The starting design is a nanobody that sits against a helical face of its target, a nuclear transport factor 2 family protein from Nocardioides.

Target: MEDHRSDIAALESLRWGALLDGDTAALEQLMHDDLAYTHSNGLVDTRTEFLTRLTSGQLRYADIETSDQSIRIHADTTVVTGHAVLTTGSTESRLITPIRYTAVWARTSDGWRHVAWHSSPATV

Starting nanobody: QVQLVESGGGLVQPGGRLRLSCAASGFTSSNYVMQWYRQSPGTERELVAAIYSANGRTDYGDSVKGRFTISRDNAKTTVYLEMNSLKPEDTATYYCSADQKAGKYWGRGTQVTVSS

Predicted starting complex, target first:
């Protein structure tokens, strides 16, 4: 019997670290090929579109602070909610965006994969 | 390819303290998660503590909060578990684990016995 909660916590940490590092190879391994990634401005990316924004430099994460993480397992689906403060952009021009987020992980034959992301701007 | 070696287990009296070490090698990325788990015979393996490389955040199991502290030495790629105020129910085999990318790796374990 496995404790999937701790597995998901580890995967979430690896995903945040890969965003900070711009490690698109690691992100591709973590992401389901059916991923829908909804940014806080409402733009929706596929996995390929999201990874392309990172490789092209259109999207760059300079810092990520997370809090209030909650992991809820429902059979082969796990829902993660939380708060994050994202710092994006170049060293010359930074944008700080607090968000509330929902991340969804799906269990596949090859392990858990990040299948959906949705965030909204947070006031604080 | 990732290798984990635990040490520091042993026999200790209730109220005592121990420090476990986990020496890690073979990482291909600075983005990793290190965890301590424990298991007693006839029970499920349970998370004790975790440390995340991305932000240095730590998590603890409810039964050890306030008594155990996880820390790391980045220069030596070593993770520690400081165990204070030990109780008989802390008796278990303690395992170090690491996650890197989609891979999960385990050490062989070290025994901690708290006996009155």
């Amino acid at each position: 019997m496995e404790d999937h909660r701790s597995d998901i916590a580890a995967l979430e940490s690896l995903r945040w670290g890969a965003l900070l590092d711009g490690d698109t190879a690691a992100l591709e391994q973590l992401m389901h090929d059916d991923l829908a990634y909804t940014h806080s401005n409402g733009l929706v990316d596929t996995r390929t579109e999201f990874l392309t924004r990172l490789t092209s430099g259109q999207l760059r994460y300079a810092d990520i602070e997370t809090s209030d993480q909650s992991i809820r397992i429902h059979a082969d689906t796990t829902v993660v909610t939380g708060h994050a403060v994202l710092t994006t952009g170049s060293t010359e021009s930074r944008l700080i965006t607090p968000i509330r987020y929902t991340a969804v992980w799906a269990r596949t034959s090859d392990g858990w994969r990040h299948v959906a992301w949705h965030s909204s701007p947070a006031t604080v | 390819q990732v290798q984990l070696v635990e040490s520091g287990g042993g026999l200790v009296q209730p109220g005592g303290r121990l420090r476990l070490s986990c020496a890690a090698s073979g990482f291909t990325s600075s983005n990793y998660v290190m965890q301590w788990y424990r298991q007693s015979p006839g029970t499920e393996r349970e998370l004790v503590a975790a440390i995340y490389s991305a932000n240095g955040r730590t998590d603890y199991g409810d039964s050890v909060k306030g008594r155990f502290t996880i820390s790391r030495d980045n220069a030596k790629t070593t993770v520690y578990l400081e165990m204070n105020s030990l109780k008989p129910e802390d008796t278990a085999t303690y395992y170090c684990s690491a996650d890197q990318k989609a891979g999960k790796y385990w050490g062989r374990g070290t025994q901690v016995t708290v006996s009155s």

Numbering is sequential along each chain, not by an antibody scheme. In CDR1, binder N31 hydrogen-bonds to the backbone of target L14 and rests against L14 and G17, while binder V33 covers target A10 and L14. In CDR2, Y52 lies on target S13. In CDR3, D99 meets target A10, and K104 forms a salt bridge with target D7. Framework residues Y37 and L47 engage target S6, and E44 touches target M1.

All structures and outcomes here come from computation, not experiment. Each variant is built on and compared with the best design so far, called the parent.

Problem: For the Y52R, R57P variant, in which direction does predicted binding change?

Solution: Sharply downward. In the parent, binder Y52 lies on target S13, and binder R57 only grazes T66. The variant has no reliable modelled placement, so its contacts are unknown. Losing the aromatic ring or constraining CDR2 with proline could each be responsible.

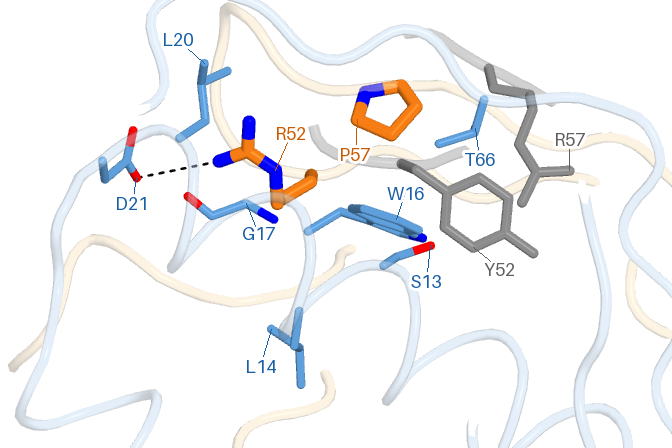
Y52R and R57P near target S13, W16 and T66, with old side chains gray, new ones orange and target residues blue. Each close-up shows one of several predicted models, with close polar atoms joined by dashes; only those that persist from model to model count as bonds in the text.

Problem: Would you keep the N31A, D99E variant or drop it?

Solution: Drop it; predicted binding suffers greatly, and no convincing complex emerges. Alanine cannot make the side-chain hydrogen bond that binder N31 offers the target L14 backbone. Glutamate also lengthens an acidic side chain beside the nonpolar target A10. Either may hurt.

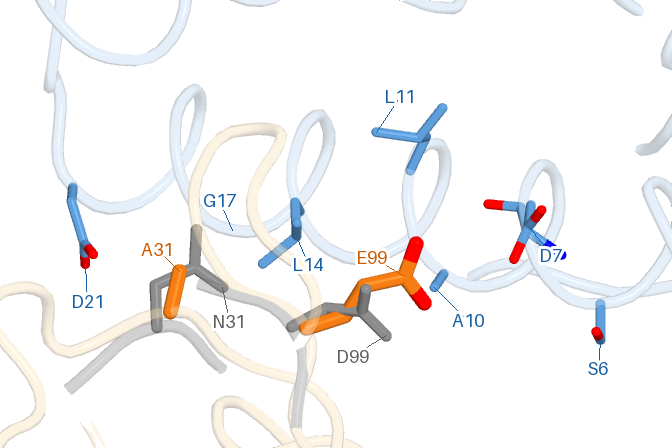
N31A and D99E, laid onto the parent's pose, near target D7, A10, L14 and G17.

Problem: Good or bad for predicted binding: V33L?

Solution: Very bad. Binder V33 fits against target A10 and L14, whereas the leucine variant cannot be placed with confidence. Both side chains are hydrophobic, so the likely difficulty is shape, with little room for a longer group against the helix.

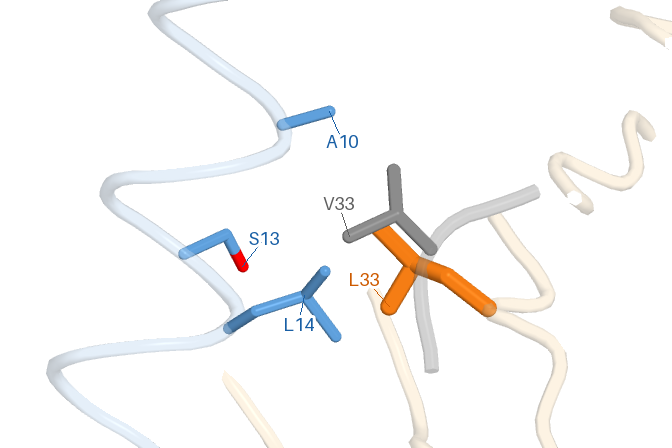
V33L beside target A10, S13 and L14.

Problem: Predict the direction in which Y52N with A54S shifts affinity for the target.

Solution: Downward; affinity likely drops a long way, and the binding position becomes uncertain. In the parent, binder Y52 covers target S13, while binder A54 just brushes S13, G17 and L20. Two small polar side chains may offer too little packing surface, though their effects cannot be separated.

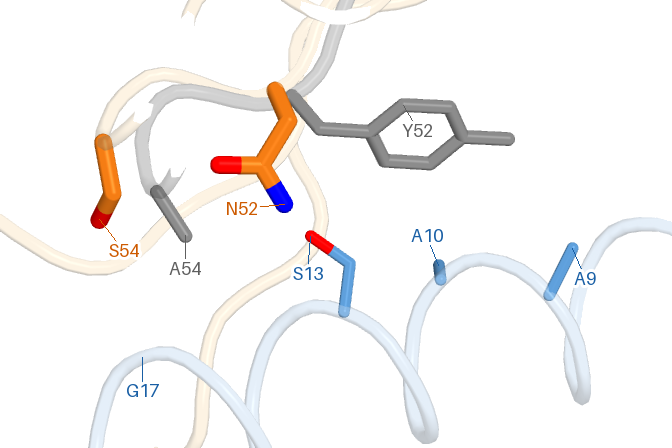
Y52N and A54S, laid onto the parent's pose, near target A9, A10, S13 and G17.

Problem: Does K101R with K104R make the nanobody a weaker binder in the model?

Solution: No, a stronger one, and this variant becomes the parent. Binder K101 only skims the target around D23, a loop residue, whereas R101 forms a salt bridge with it. Binder R104 retains the bridge to target D7. Arginine's long reach and broad charged tip suit carboxylates. The new bridge is a plausible source of the gain, but neither substitution is tested alone.

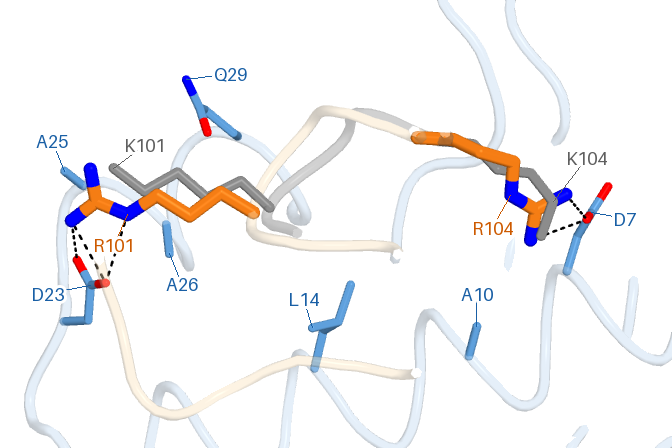
K101R and K104R with target D7, D23, A26 and Q29.

Problem: For the Y52V, R101W variant, which way does computed binding move?

Solution: Steeply downward, with no dependable pose. Valine removes the binder ring that lies across target A9 and S13 in the parent. Tryptophan removes the positive charge that pairs binder position 101 with target D23. Either loss could account for the result.

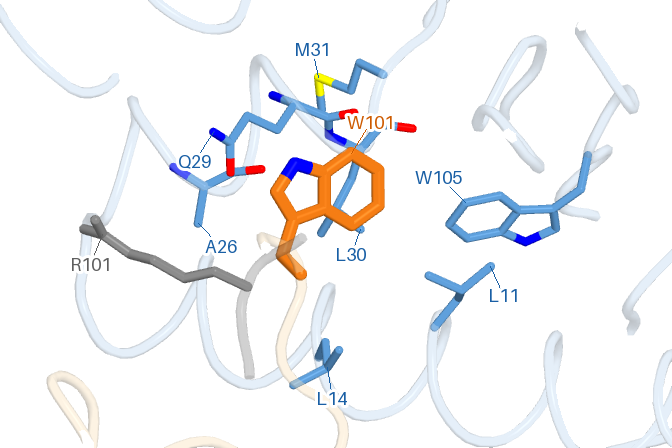
R101W, laid onto the parent's pose, near target L14, A26, Q29 and L30.

Problem: Would you keep or drop D99W?

Solution: Keep it; predicted binding improves greatly, making this the new parent. In the previous parent, binder D99 makes only glancing contact with target A10 and L14. W99 spreads over D7, A10, L11 and L14. This single substitution probably works by covering a largely hydrophobic helical patch with a broad ring, while removing a negative charge near target D7.

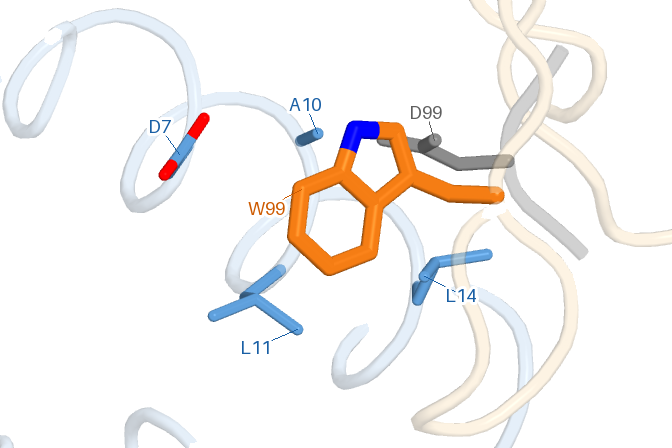
D99W against target D7, A10, L11 and L14.

Problem: Is N31D good or bad for modelled binding?

Solution: Bad, by a wide margin. Binder D31 still rests on target L14 and G17, but the hydrogen bond to the L14 backbone gives way to one with the A18 backbone. The new negative charge also lies close to target D21. Repulsion and the loss of asparagine's hydrogen-bond donor probably outweigh the similarity in shape.

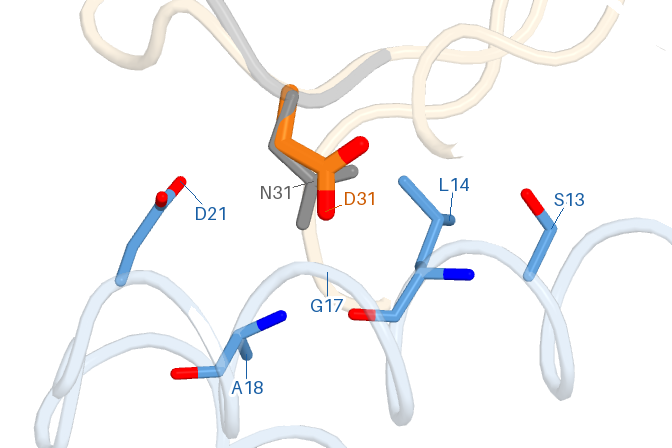
N31D near target L14, G17, A18 and D21.

Problem: In which direction do you expect V33I with A102D to shift affinity?

Solution: Downward; affinity likely falls heavily, and the model settles on no trustworthy arrangement. In the parent, binder V33 contacts target A10 and L14, and binder A102 contacts Q29. Isoleucine may crowd the helix, as leucine seems to, but the added charge at 102 could also be responsible.

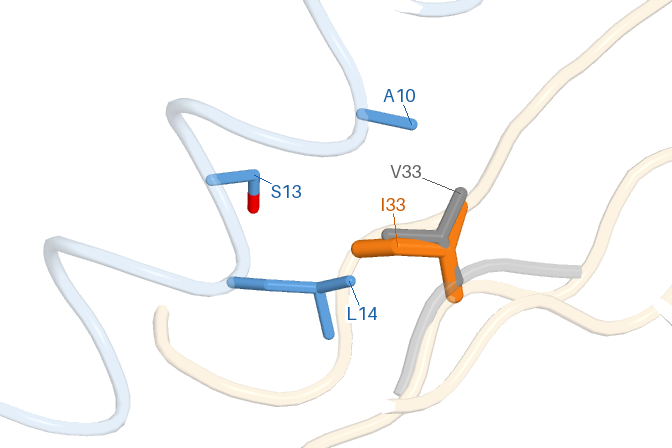
V33I beside target A10, S13 and L14.

Problem: Does Y32M with A54F weaken predicted binding?

Solution: No, it strengthens it considerably, and both substitutions pass into the new parent. Binder A54 has no consistent target contact, but F54 reaches W16 and G17 on the helix and I64 and T66 on a strand. Binder residue 32 only brushes target L14 before and after. The contacts suggest that phenylalanine helps by filling a hydrophobic site, although a contribution from M32 cannot be excluded.

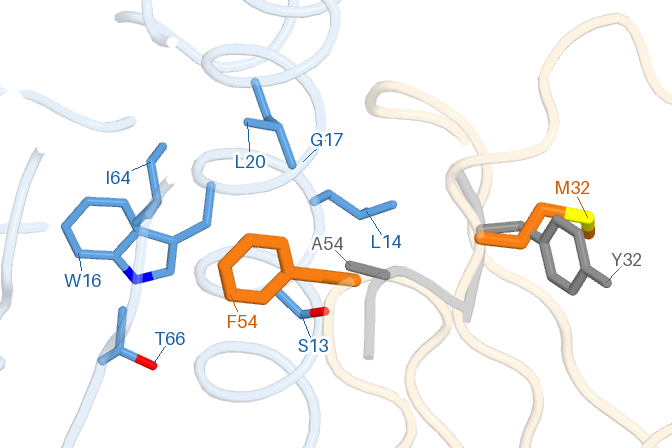
A54F and Y32M with target L14, W16, G17, I64 and T66.

Problem: For the N55S variant, indicate the direction of any change in predicted binding.

Solution: There is essentially none, so the parent stays. Binder N55 grazes target T66, and S55 makes no lasting contact. This position appears peripheral enough for one small polar residue to replace another.

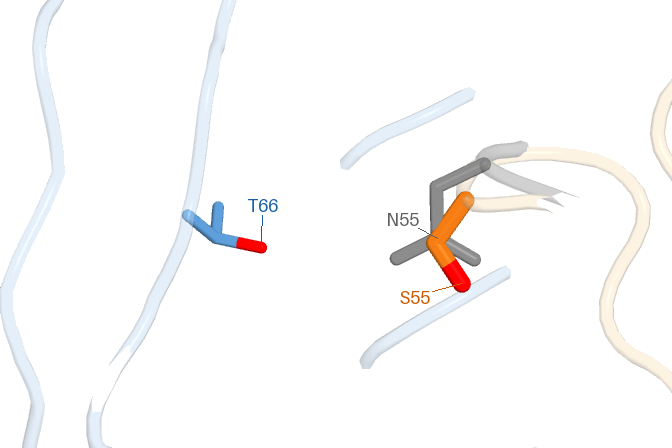
N55S near target T66.

Problem: Would you keep the N31S, W99L variant or drop it?

Solution: Drop it; computed binding is far poorer, and its placement is unresolved. Serine may be too short to reproduce binder N31's hydrogen bond to the target L14 backbone. Leucine has less surface than binder W99 to spread across target D7, A10, L11 and L14. The damage could come from either or both.

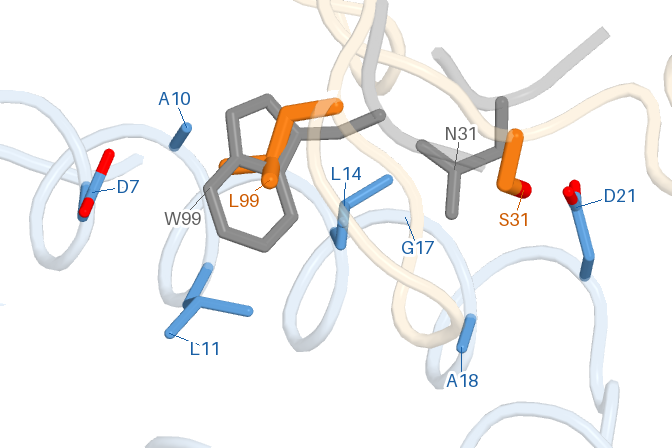
W99L and N31S near target D7, A10, L11, L14 and G17.

Problem: Good or bad for predicted binding: F54I with A102F?

Solution: Bad. Binder I54 keeps the contacts with target W16 and I64 but loses G17 and T66. Binder F102 adds target L30 and R113 to alanine's contact with Q29, yet the pair brings no net benefit. A branched side chain may fill the site at 54 less well than a flat ring, or the bulk at 102 may carry its own cost.

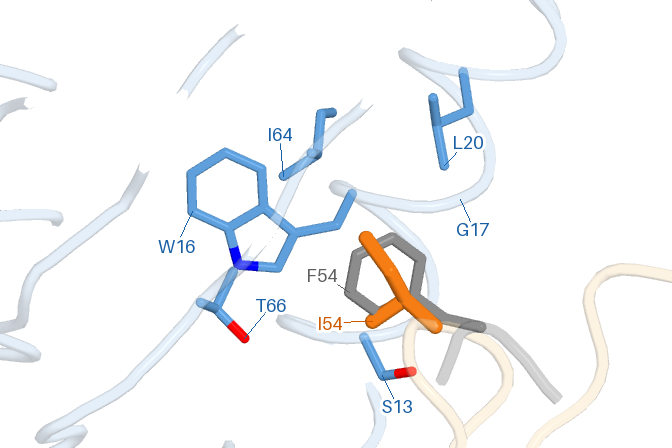
F54I among target W16, G17, I64 and T66.

Problem: Predict how Y52T with R101H shifts affinity for the target.

Solution: Downward; affinity likely drops. Binder T52 holds target S13 but no longer reaches A9. Binder H101 stays on target A26 and gains packing and a hydrogen bond with Q29, but the D23 salt bridge disappears. Binder L47 also loses target S6. The new bond from a shorter, mostly neutral side chain apparently cannot offset these losses.

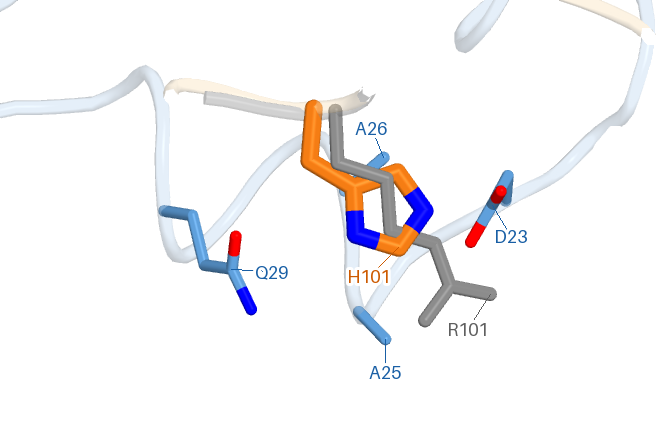
R101H near target D23, A26 and Q29.

Problem: Is the Y52F, W99Y variant predicted to be a weaker binder?

Solution: Yes, much weaker. Binder F52 still lies on target A9 and S13. Binder Y99 touches the same target residues as tryptophan and adds a hydrogen bond to D7. These contacts do not explain the decline. The smaller ring at 99 or the missing hydroxyl at 52 may matter, so even conservative substitutions deserve caution.

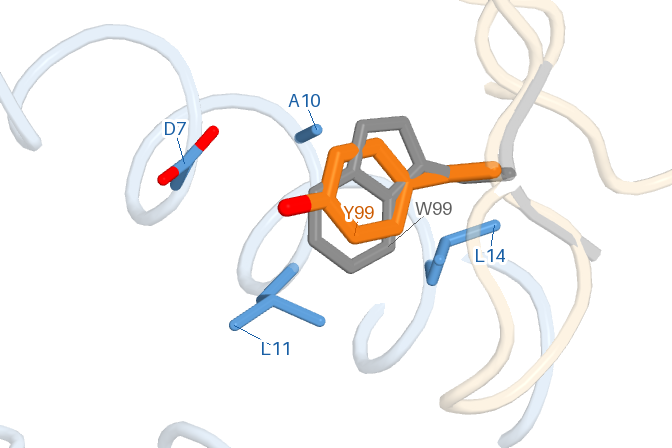
W99Y against target D7, A10, L11 and L14.

Problem: For the Q35T, W99H variant, in which direction does modelled binding change?

Solution: Downward. Binder H99 hydrogen-bonds to target D7 and touches A10, but gives up tryptophan's coverage of L11 and L14. Binder T35 loses glutamine's faint contact with target S6 and A10. Reduced hydrophobic coverage is the likelier cause, though neither substitution is isolated.

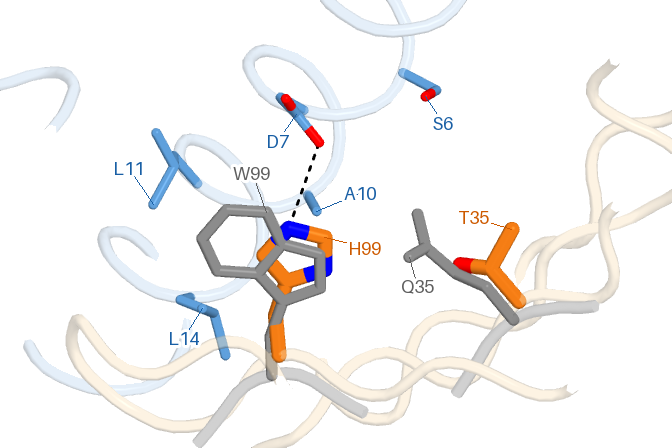
W99H and Q35T near target S6, D7, A10, L11 and L14.

Problem: Would you keep or drop F54Y with W99I?

Solution: Drop it; predicted binding suffers badly. Of tryptophan's target partners, binder I99 retains only L14. Binder Y54 keeps target W16 and T66 but trades G17 and I64 for S13 and L20. Elsewhere, binder S53 gains hydrogen bonds to target S13 and binder Y52 reaches A10, while binder Y37 and L47 lose S6 and binder A102 loses Q29. Such scattered changes suggest that the whole nanobody shifts into a poorer fit.

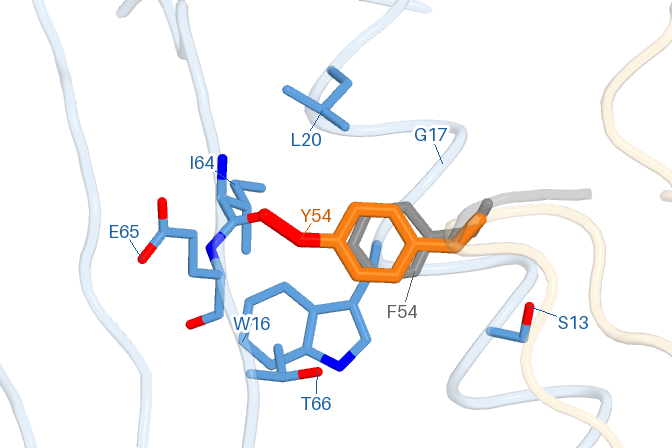
F54Y among target S13, W16, L20, I64 and T66.

The best design overall carries Y32M, A54F, D99W, K101R and K104R. It has a confidently modelled interface and is predicted to bind far better than the starting nanobody.

Final nanobody: QVQLVESGGGLVQPGGRLRLSCAASGFTSSNMVMQWYRQSPGTERELVAAIYSFNGRTDYGDSVKGRFTISRDNAKTTVYLEMNSLKPEDTATYYCSAWQRAGRYWGRGTQVTVSS

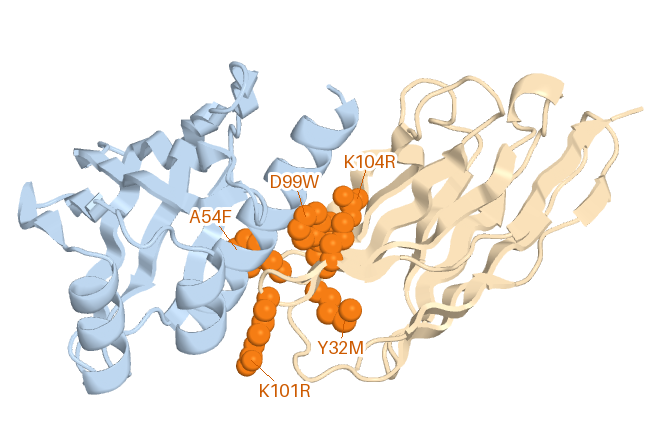
The final complex, with the target pale blue, the binder pale orange and the side chains that differ from the start as orange spheres.

Against this target, the predictions favor aromatic packing along the helix, supported by salt bridges. Tryptophan at binder position 99 has the clearest support, covering target D7, A10, L11 and L14. Phenylalanine at 54 suits the site formed by target W16, G17, I64 and T66, and tyrosine at 52 suits target A9 and S13. Arginines at binder 101 and 104 pair with target D23 and D7, respectively. The predictions also favor a compact valine at binder 33 and a neutral asparagine at 31, bonded to the target L14 backbone. Binder Y37 and L47 at target S6, and binder A102 at Q29, complete the interface.

The clearest things to avoid are a longer side chain at binder 33 and a negative charge at 31, near target D21. Variants that replace Y52, F54, W99 or R101 are all predicted to bind less well, although each carries another substitution. In those variants, new hydrogen bonds never make up for what is lost.